The target was hemerythrin from Ideonella sakaiensis.

Target sequence: MSALTWSPALALQQPQMDDTHQEFVALLAALGDVAERPPAEQLGPLDRFIAHTVAHFGQEDAWMATIGFQPENCHARQHAEVLQLLHEVRRRLHDEGEGALVGALVPALAEWFVPHARNMDGGLAQVMAATGFDVATGTMRHPPDAPPQDTPDGR

Starting binder: RKYNFPMNDENLMALYRLVRRILPVAKASKGKDDDDDDFKEFEKLVKRVEKRQRKFLKRQYKKRKKAR

Folding the sequences together gives this model.
Amino acid sequence: MSALTWSPALALQQPQMDDTHQEFVALLAALGDVAERPPAEQLGPLDRFIAHTVAHFGQEDAWMATIGFQPENCHARQHAEVLQLLHEVRRRLHDEGEGALVGALVPALAEWFVPHARNMDGGLAQVMAATGFDVATGTMRHPPDAPPQDTPDGR
Amino acid sequence: RKYNFPMNDENLMALYRLVRRILPVAKASKGKDDDDDDFKEFEKLVKRVEKRQRKFLKRQYKKRKKAR
């Protein structure tokens, strides 16, 4: 039973984000497929989900750093706190056999992800488009002289 | 300020709900004795998220009071 299904409504029109978000949804669904299975069957899917999520959040955090966002912005903070949660769930699953945590995690992450992607990842995608940020080189066609929101934040 | 992501109410609430859904399950699985150092780190995470939510709500209340 899938708590989150990919649809065009989730697309941010940034190719790398859209690809990694489709993978996030698929791996979260795979984890959900084993939510009622014994802990030994949950660990592999959980490790694959966590590994993808570490890379996913790390990529966005690196983009933000290159563009010039403050290192401890609220977007990066949510990434760090979700990862801390995931590592704790993994530890308890592996060390204590607490499979009920996976069953709780999947729908809760699905509920968290939608507004996170729409608002925070969408905001980053807009800045990437406005600056002409090239993900392959880390260069920008229109680098900010001051933060993109030099006059009060928004657009 | 300008190269920062302002915290959106929806996103703060979503993170709060995420951590609040996991904590009771972790407590039920662990039982009565909670001397596990890693579980204490998880509890610290929950407390940090709760503190940010309370601080945000307090600022919103003050803004409504001044607008009156």
């Amino acid at each position: 039973m899938s708590a989150l299904t990919w649809s065009p409504a989730l697309a941010l029109q940034q190719p790398q984000m859209d690809d990694t978000h489709q993978e996030f949804v698929a791996l979260l669904a795979a984890l959900g497929d084993v939510a009622e299975r014994p802990p030994a069957e949950q660990l592999g899917p959980l490790d694959r989900f966590i590994a993808h999520t570490v890379a996913h959040f790390g990529q966005e955090d690196a983009w933000m750093a290159t563009i010039g966002f403050q290192p401890e912005n609220c977007h990066a903070r949510q990434h760090a706190e979700v990862l801390q949660l995931l590592h704790e769930v993994r530890r308890r699953l592996h060390d204590e056999g607490e499979g009920a945590l996976v069953g709780a995690l999947v729908p809760a992450l699905a509920e968290w992800f939608v507004p996170h992607a729409r608002n925070m990842d969408g905001g980053l995608a807009q800045v990437m488009a406005a600056t002409g940020f090239d993900v392959a080189t880390g260069t920008m066609r229109h680098p900010p002289d001051a933060p993109p929101q030099d006059t009060p934040d928004g657009r | 300020r300008k190269y920062n992501f302002p915290m959106n109410d929806e996103n703060l609430m979503a993170l709060y709900r995420l951590v609040r859904r996991i904590l009771p399950v972790a407590k039920a699985s662990k039982g009565k004795d909670d001397d596990d150092d890693d579980f204490k780190e998880f509890e610290k995470l929950v407390k940090r998220v709760e503190k940010r939510q309370r601080k945000f709500l307090k600022r919103q209340y003050k803004k409504r009071k001044k607008a009156r």

Nothing was measured in the laboratory; every structure and ranking here is a computed prediction.

The first design, E10->W + A26->S + D36->E, ranked far worse than the starting binder. Binder E10, in the first helix, had formed a salt bridge with the target's R118 and a hydrogen bond with its N119, while A26 and D36 had met target R92 and R91. Tryptophan cannot supply that salt bridge, but the new complex was too uncertain to interpret, and no single substitution could be blamed.

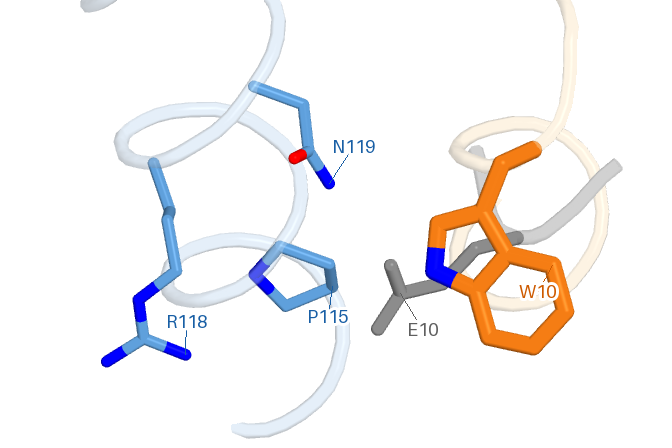
E10->W beside target P115, R118 and N119, with the old side chain gray, the new one orange and target residues blue. In every panel, a dashed line is a polar contact in that particular model; the text follows the consensus of the predictions, so the two can differ.

With R1->Q + K2->R + I22->L, the ranking was about the same. Leucine at binder position 22 covered the same target residues as isoleucine, L85, A104 and L105, suggesting that this nonpolar patch accepted either shape. The two N-terminal residues only grazed the target. The starting binder remained the best design so far.

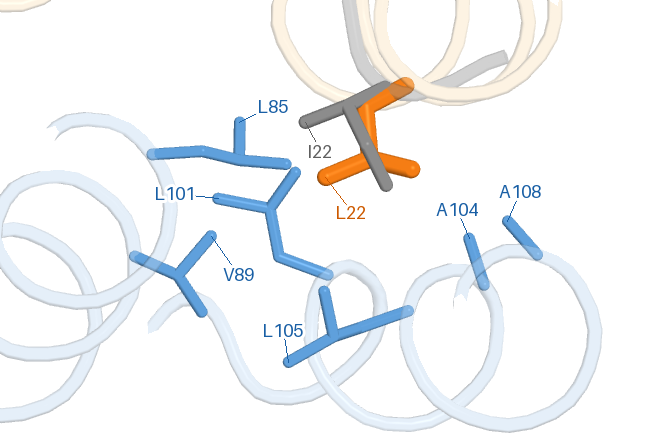
I22->L among target L85, L101, A104 and L105.

Y3->F + N8->H + L12->E ranked better. In the binder's short strand, F3 still lay against target G68, F69 and P144 without the tyrosine hydroxyl, and its backbone now hydrogen-bonded to G68 as well as Q70. H8 rested on target N119, which asparagine had only brushed. E12 replaced a scarcely engaged leucine and formed a salt bridge with target R77. Any of these could have helped, and all three were carried forward in the new best design so far.

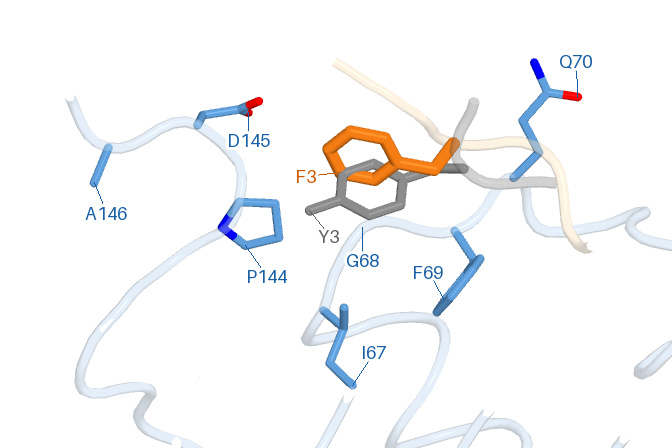
Y3->F near target G68, F69, Q70 and P144.

R1->W + F3->M + A14->L ranked far worse. Although binder W1 reached a largely nonpolar patch including target I67 and V127, M3 kept only the contact with target F69 and lost the strand's backbone hydrogen bonds. In the first helix, L14 met target P115, whereas alanine had sat against W112. Nearby, binder H8 and N11 lost some contacts, so the larger side chain may have disturbed a close fit.

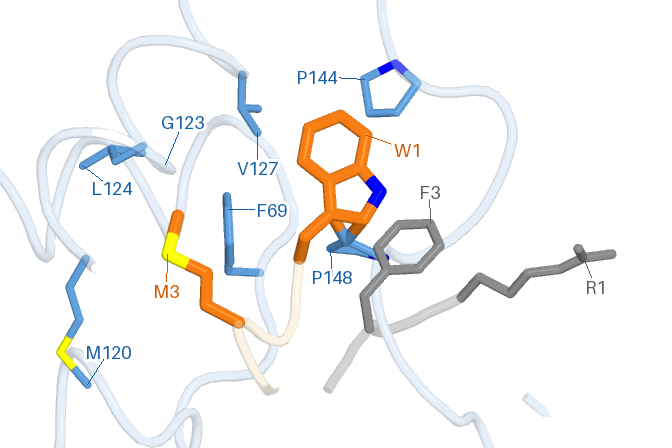
F3->M and R1->W near target F69, V127, P144 and P148, with the old binder overlaid on the new pose.

The next design, R1->E + F39->M + R48->Y, ranked worse than the best design so far. In the binder's second helix, Y48 still touched target E81 but lacked arginine's salt bridge to it and hydrogen bond to Q84. M39 hardly reached target R92, against which the phenylalanine ring had lain, and E1 gave up the contact with target D145. These losses plausibly added up.

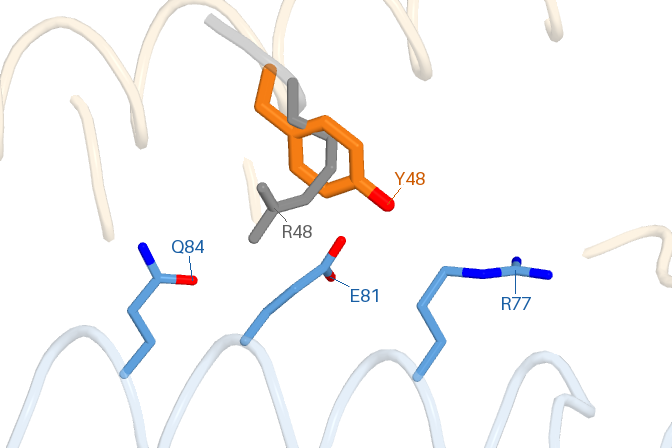
R48->Y beside target R77, E81 and Q84.

F3->L + F5->Y + F42->Y left the ranking essentially unchanged. Binder L3 preserved the contacts of F3, so an aromatic ring seemed dispensable there. Y5 stayed in the pocket lined by target M64, F69 and H75, adding hydrogen bonds to H75 and the backbone of M120 and L124. Y42 kept target L85 but lost E88. The extra hydrogen bonds brought no net gain, and the substitutions were not kept.

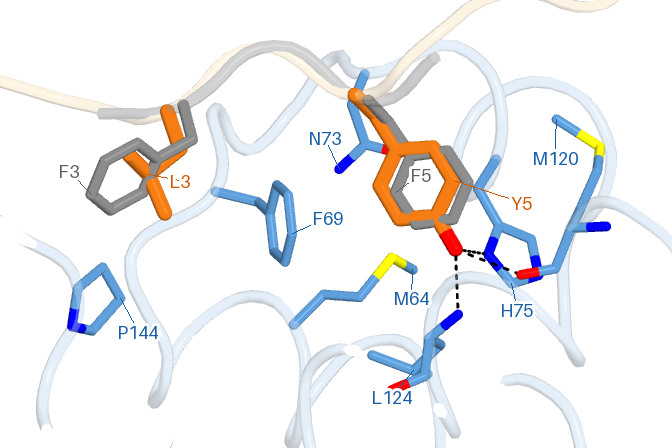
F5->Y and F3->L among target M64, F69, H75, M120, L124 and P144.

L18->M + D33->E + R52->K also ranked about the same and was set aside. Flexible, nonpolar M18 filled leucine's place against target L85, A108, L109 and W112, and binder loop position 33 stayed clear of the target. The pose shifted, and K52 lost arginine's salt bridge with target E81 along with its closeness to the like-charged R77. That bridge was apparently not essential in this combination.

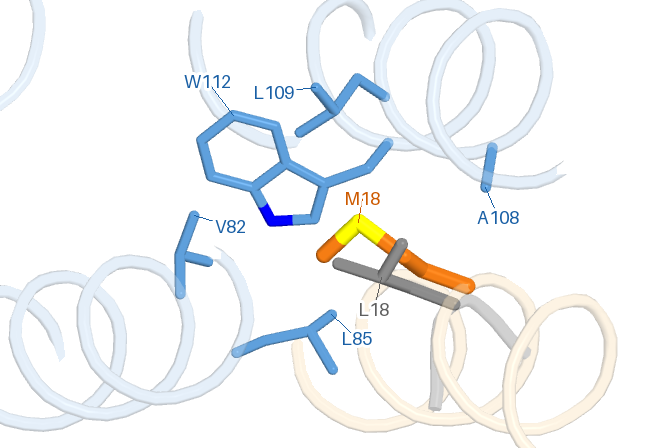
L18->M among target L85, A108, L109 and W112.

For A14->F + D38->E + R52->W, the ranking was far worse, and the pose shifted. Like leucine before it, binder F14 met target P115 instead of W112, strengthening the suspicion that this position had little room. E38 kept the salt bridge with target R91, but its longer side chain brought negative charge near target D95 and E96. W52 lay against target R77 and could not pair with E81. Crowding and repulsion may both have contributed.

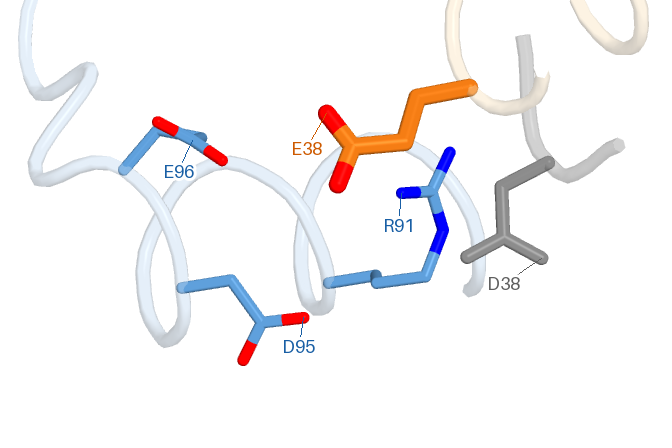
D38->E beside target R91, D95 and E96.

The single substitution M7->K ranked worse. Methionine, in the loop after the binder's strand, had rested against target C74, whereas lysine turned to N119. Binder K2 and F3 also lost contacts with target Q70 and G68. A charged side chain probably suited the surface at C74 less well than a nonpolar one.

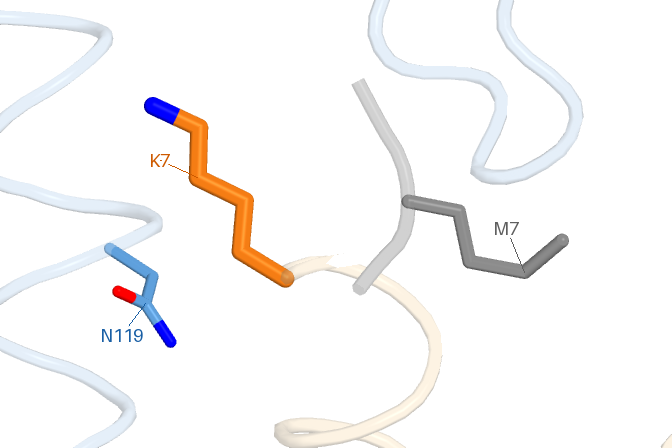
M7->K near target N119, with the old binder overlaid on the new pose.

M7->K + N11->E + R21->E ranked about level with the best design so far and did not replace it. Binder K7 again left target C74. E11 retained hydrogen bonds to target Q78 and N119 but lost the one to the backbone of P115, and E21 exchanged a salt bridge with target E111 for a like-charge approach. Meanwhile, binder R1 and F3 found new contacts at target D145, V127 and A130. The added substitutions evidently offset the cost of K7, though the contacts did not make clear how.

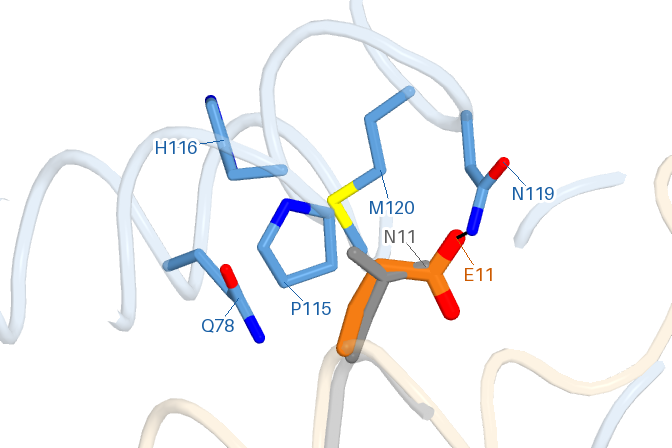
N11->E among target Q78, P115, N119 and M120.

F5->Y + N11->D + D34->G ranked worse. This time binder Y5 kept only F69 of its former target pocket and paired through its backbone with target Q149 and T151. D11, lacking an amide to donate a hydrogen bond, lost the link to the backbone of target P115. Binder position 34 made no lasting contact before or after. Since both Y5 and an acidic residue 11 had been tolerated in other designs, the cause remained uncertain.

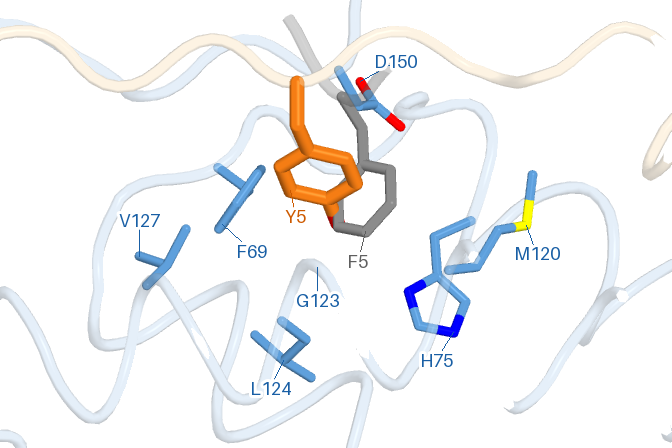
F5->Y near target F69, H75, M120 and D150, with the old binder overlaid on the new pose.

A worse ranking also followed R21->K + S29->R + E41->L. Binder K21 conserved the contact with target A108 and the salt bridge with E111, and position 41 remained at the fringe near target Q84. The clearest local change was at binder position 29, where serine had touched target E98 and arginine instead approached the positive R92. Repulsion there was a possible explanation.

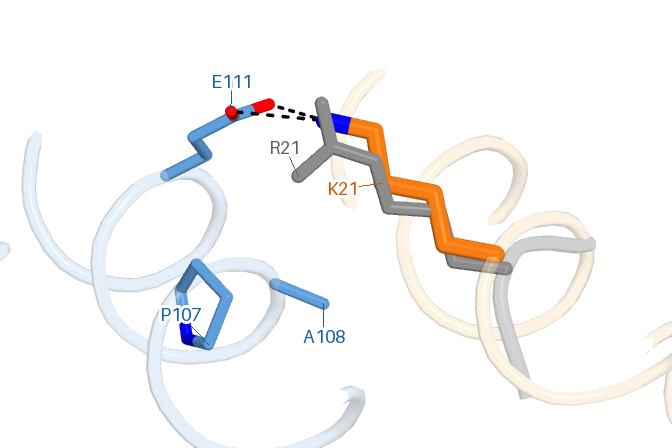
R21->K beside target P107, A108 and E111.

F3->L + N11->Q + L15->F ranked worse. Binder L3 again reproduced the contacts of phenylalanine, and F15 added target V82 to its neighbors Q78, E81 and W112. Q11, however, touched only target M120, having lost the hydrogen bonds to Q78, P115 and N119. The longer amide may have fitted this polar site poorly, or the bulkier F15 may have displaced it.

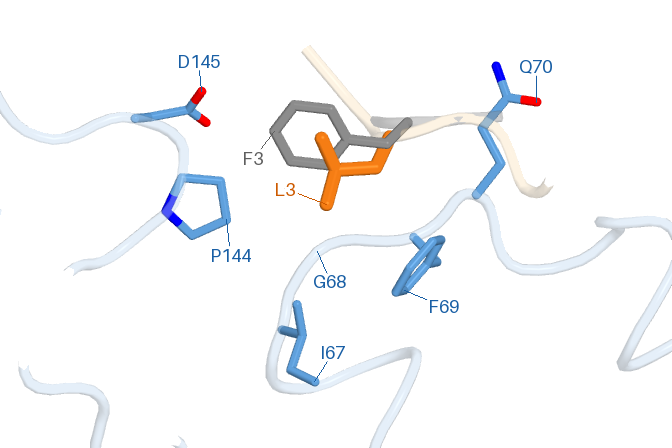
F3->L near target G68, F69, Q70 and P144.

L15->N + F42->R + R52->A ranked worse. Binder N15 replaced leucine's nonpolar contacts with hydrogen bonds to target Q78, E81 and W112. R42 gained a salt bridge with target E88, but left L85 and came close to the positive R91 and R92. A52 no longer reached the target. The new polar bonds probably did not repay the loss of nonpolar packing.

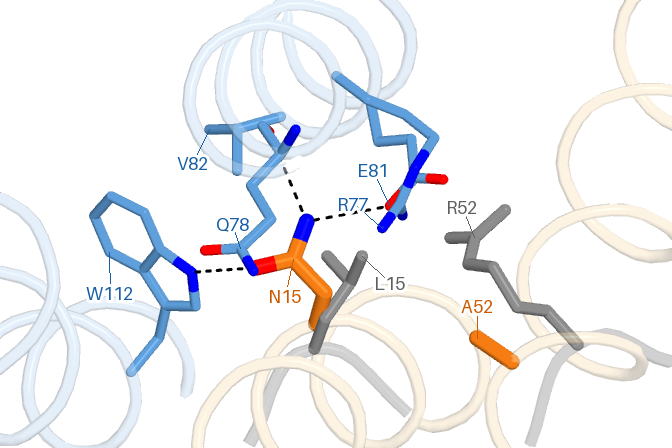
L15->N and R52->A near target R77, Q78, E81 and W112.

P24->E ranked better and became the best design so far. Neither residue made a lasting contact with the target, so the effect was presumably indirect. Proline lacks a backbone NH and tends to bend a helix, and replacing it may have steadied the binder's first helix. At the N terminus, binder R1 gained a backbone hydrogen bond with target D145, and F3 left target G68 for V127 and A130. Similar rearrangements had appeared in designs that ranked worse, so these contacts alone did not explain the gain.

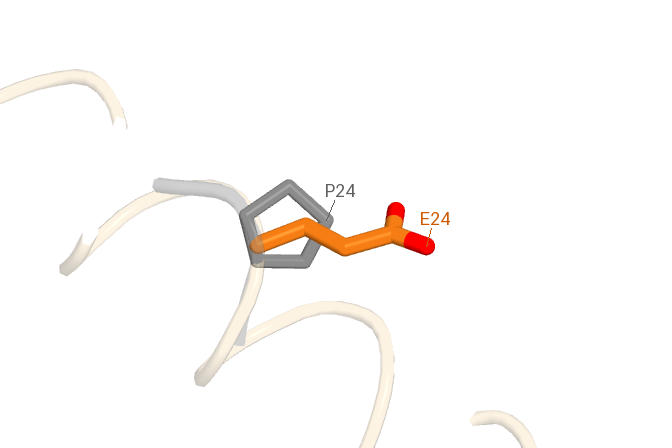
P24->E, with no target residue close enough to be drawn.

S29->E + D38->E + R52->D ranked worse than that design. Binder E29 pressed against target E98, another acid. E38 kept its salt bridge with target R91 but approached the negative E88, and D52 lost the contacts with target R77 and E81. Binder L15 also lost target W112. Placing carboxylates beside acidic target residues was a likely cost.

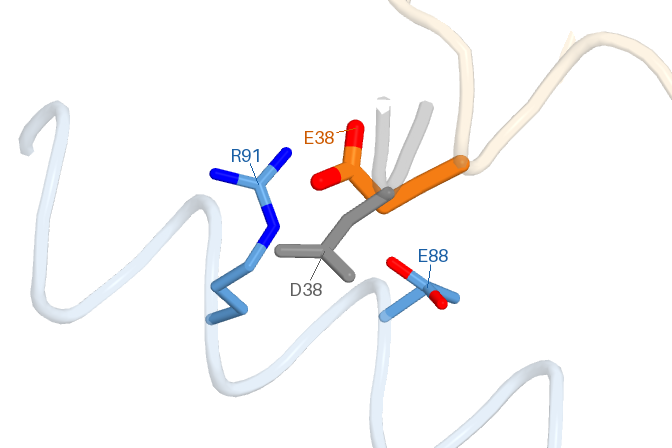
D38->E beside target E88 and R91.

The best design overall carried Y3->F + N8->H + L12->E + P24->E. It ranked far better than the starting binder, and its interface was predicted with confidence.

Final binder: RKFNFPMHDENEMALYRLVRRILEVAKASKGKDDDDDDFKEFEKLVKRVEKRQRKFLKRQYKKRKKAR

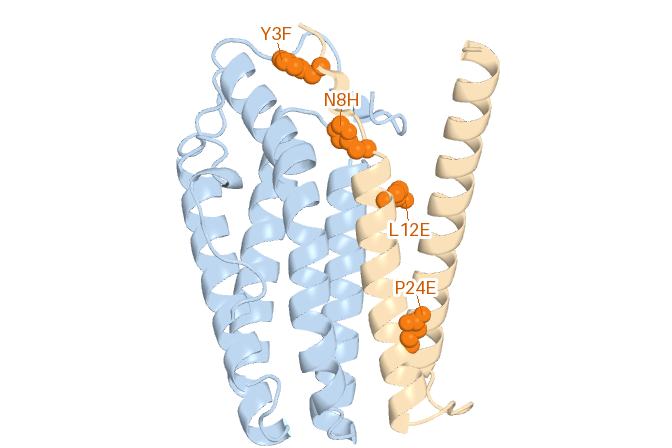
The final complex, with the target pale blue, the binder pale orange and side chains that differ from the start as orange spheres.

For this target, the predictions favored a nonpolar helical face: binder L15, L18 and I22, supported by F42 from the second helix, covering the surface around target L85, L105 and W112. Methionine at binder position 18 and leucine at 22 were tolerated. The binder's N-terminal segment was best served by nonpolar F3, F5 and M7, which finally lay against target V127, F69 and C74, respectively, with backbone pairing to Q149 and T151. Around this core, the preferred designs kept binder N11 hydrogen-bonded to target Q78, P115 and N119, and salt bridges from binder E10 to target R118 and from D38 to target R91. Glutamate was favored over proline at binder position 24, away from the interface.

The predictions argued against lysine alone at binder position 7. Less certainly, because these substitutions came in groups, they disfavored bulk at 14, polar or charged replacements at 15 and 42, and longer charged side chains at 29 and 38 that approached like charges on the target.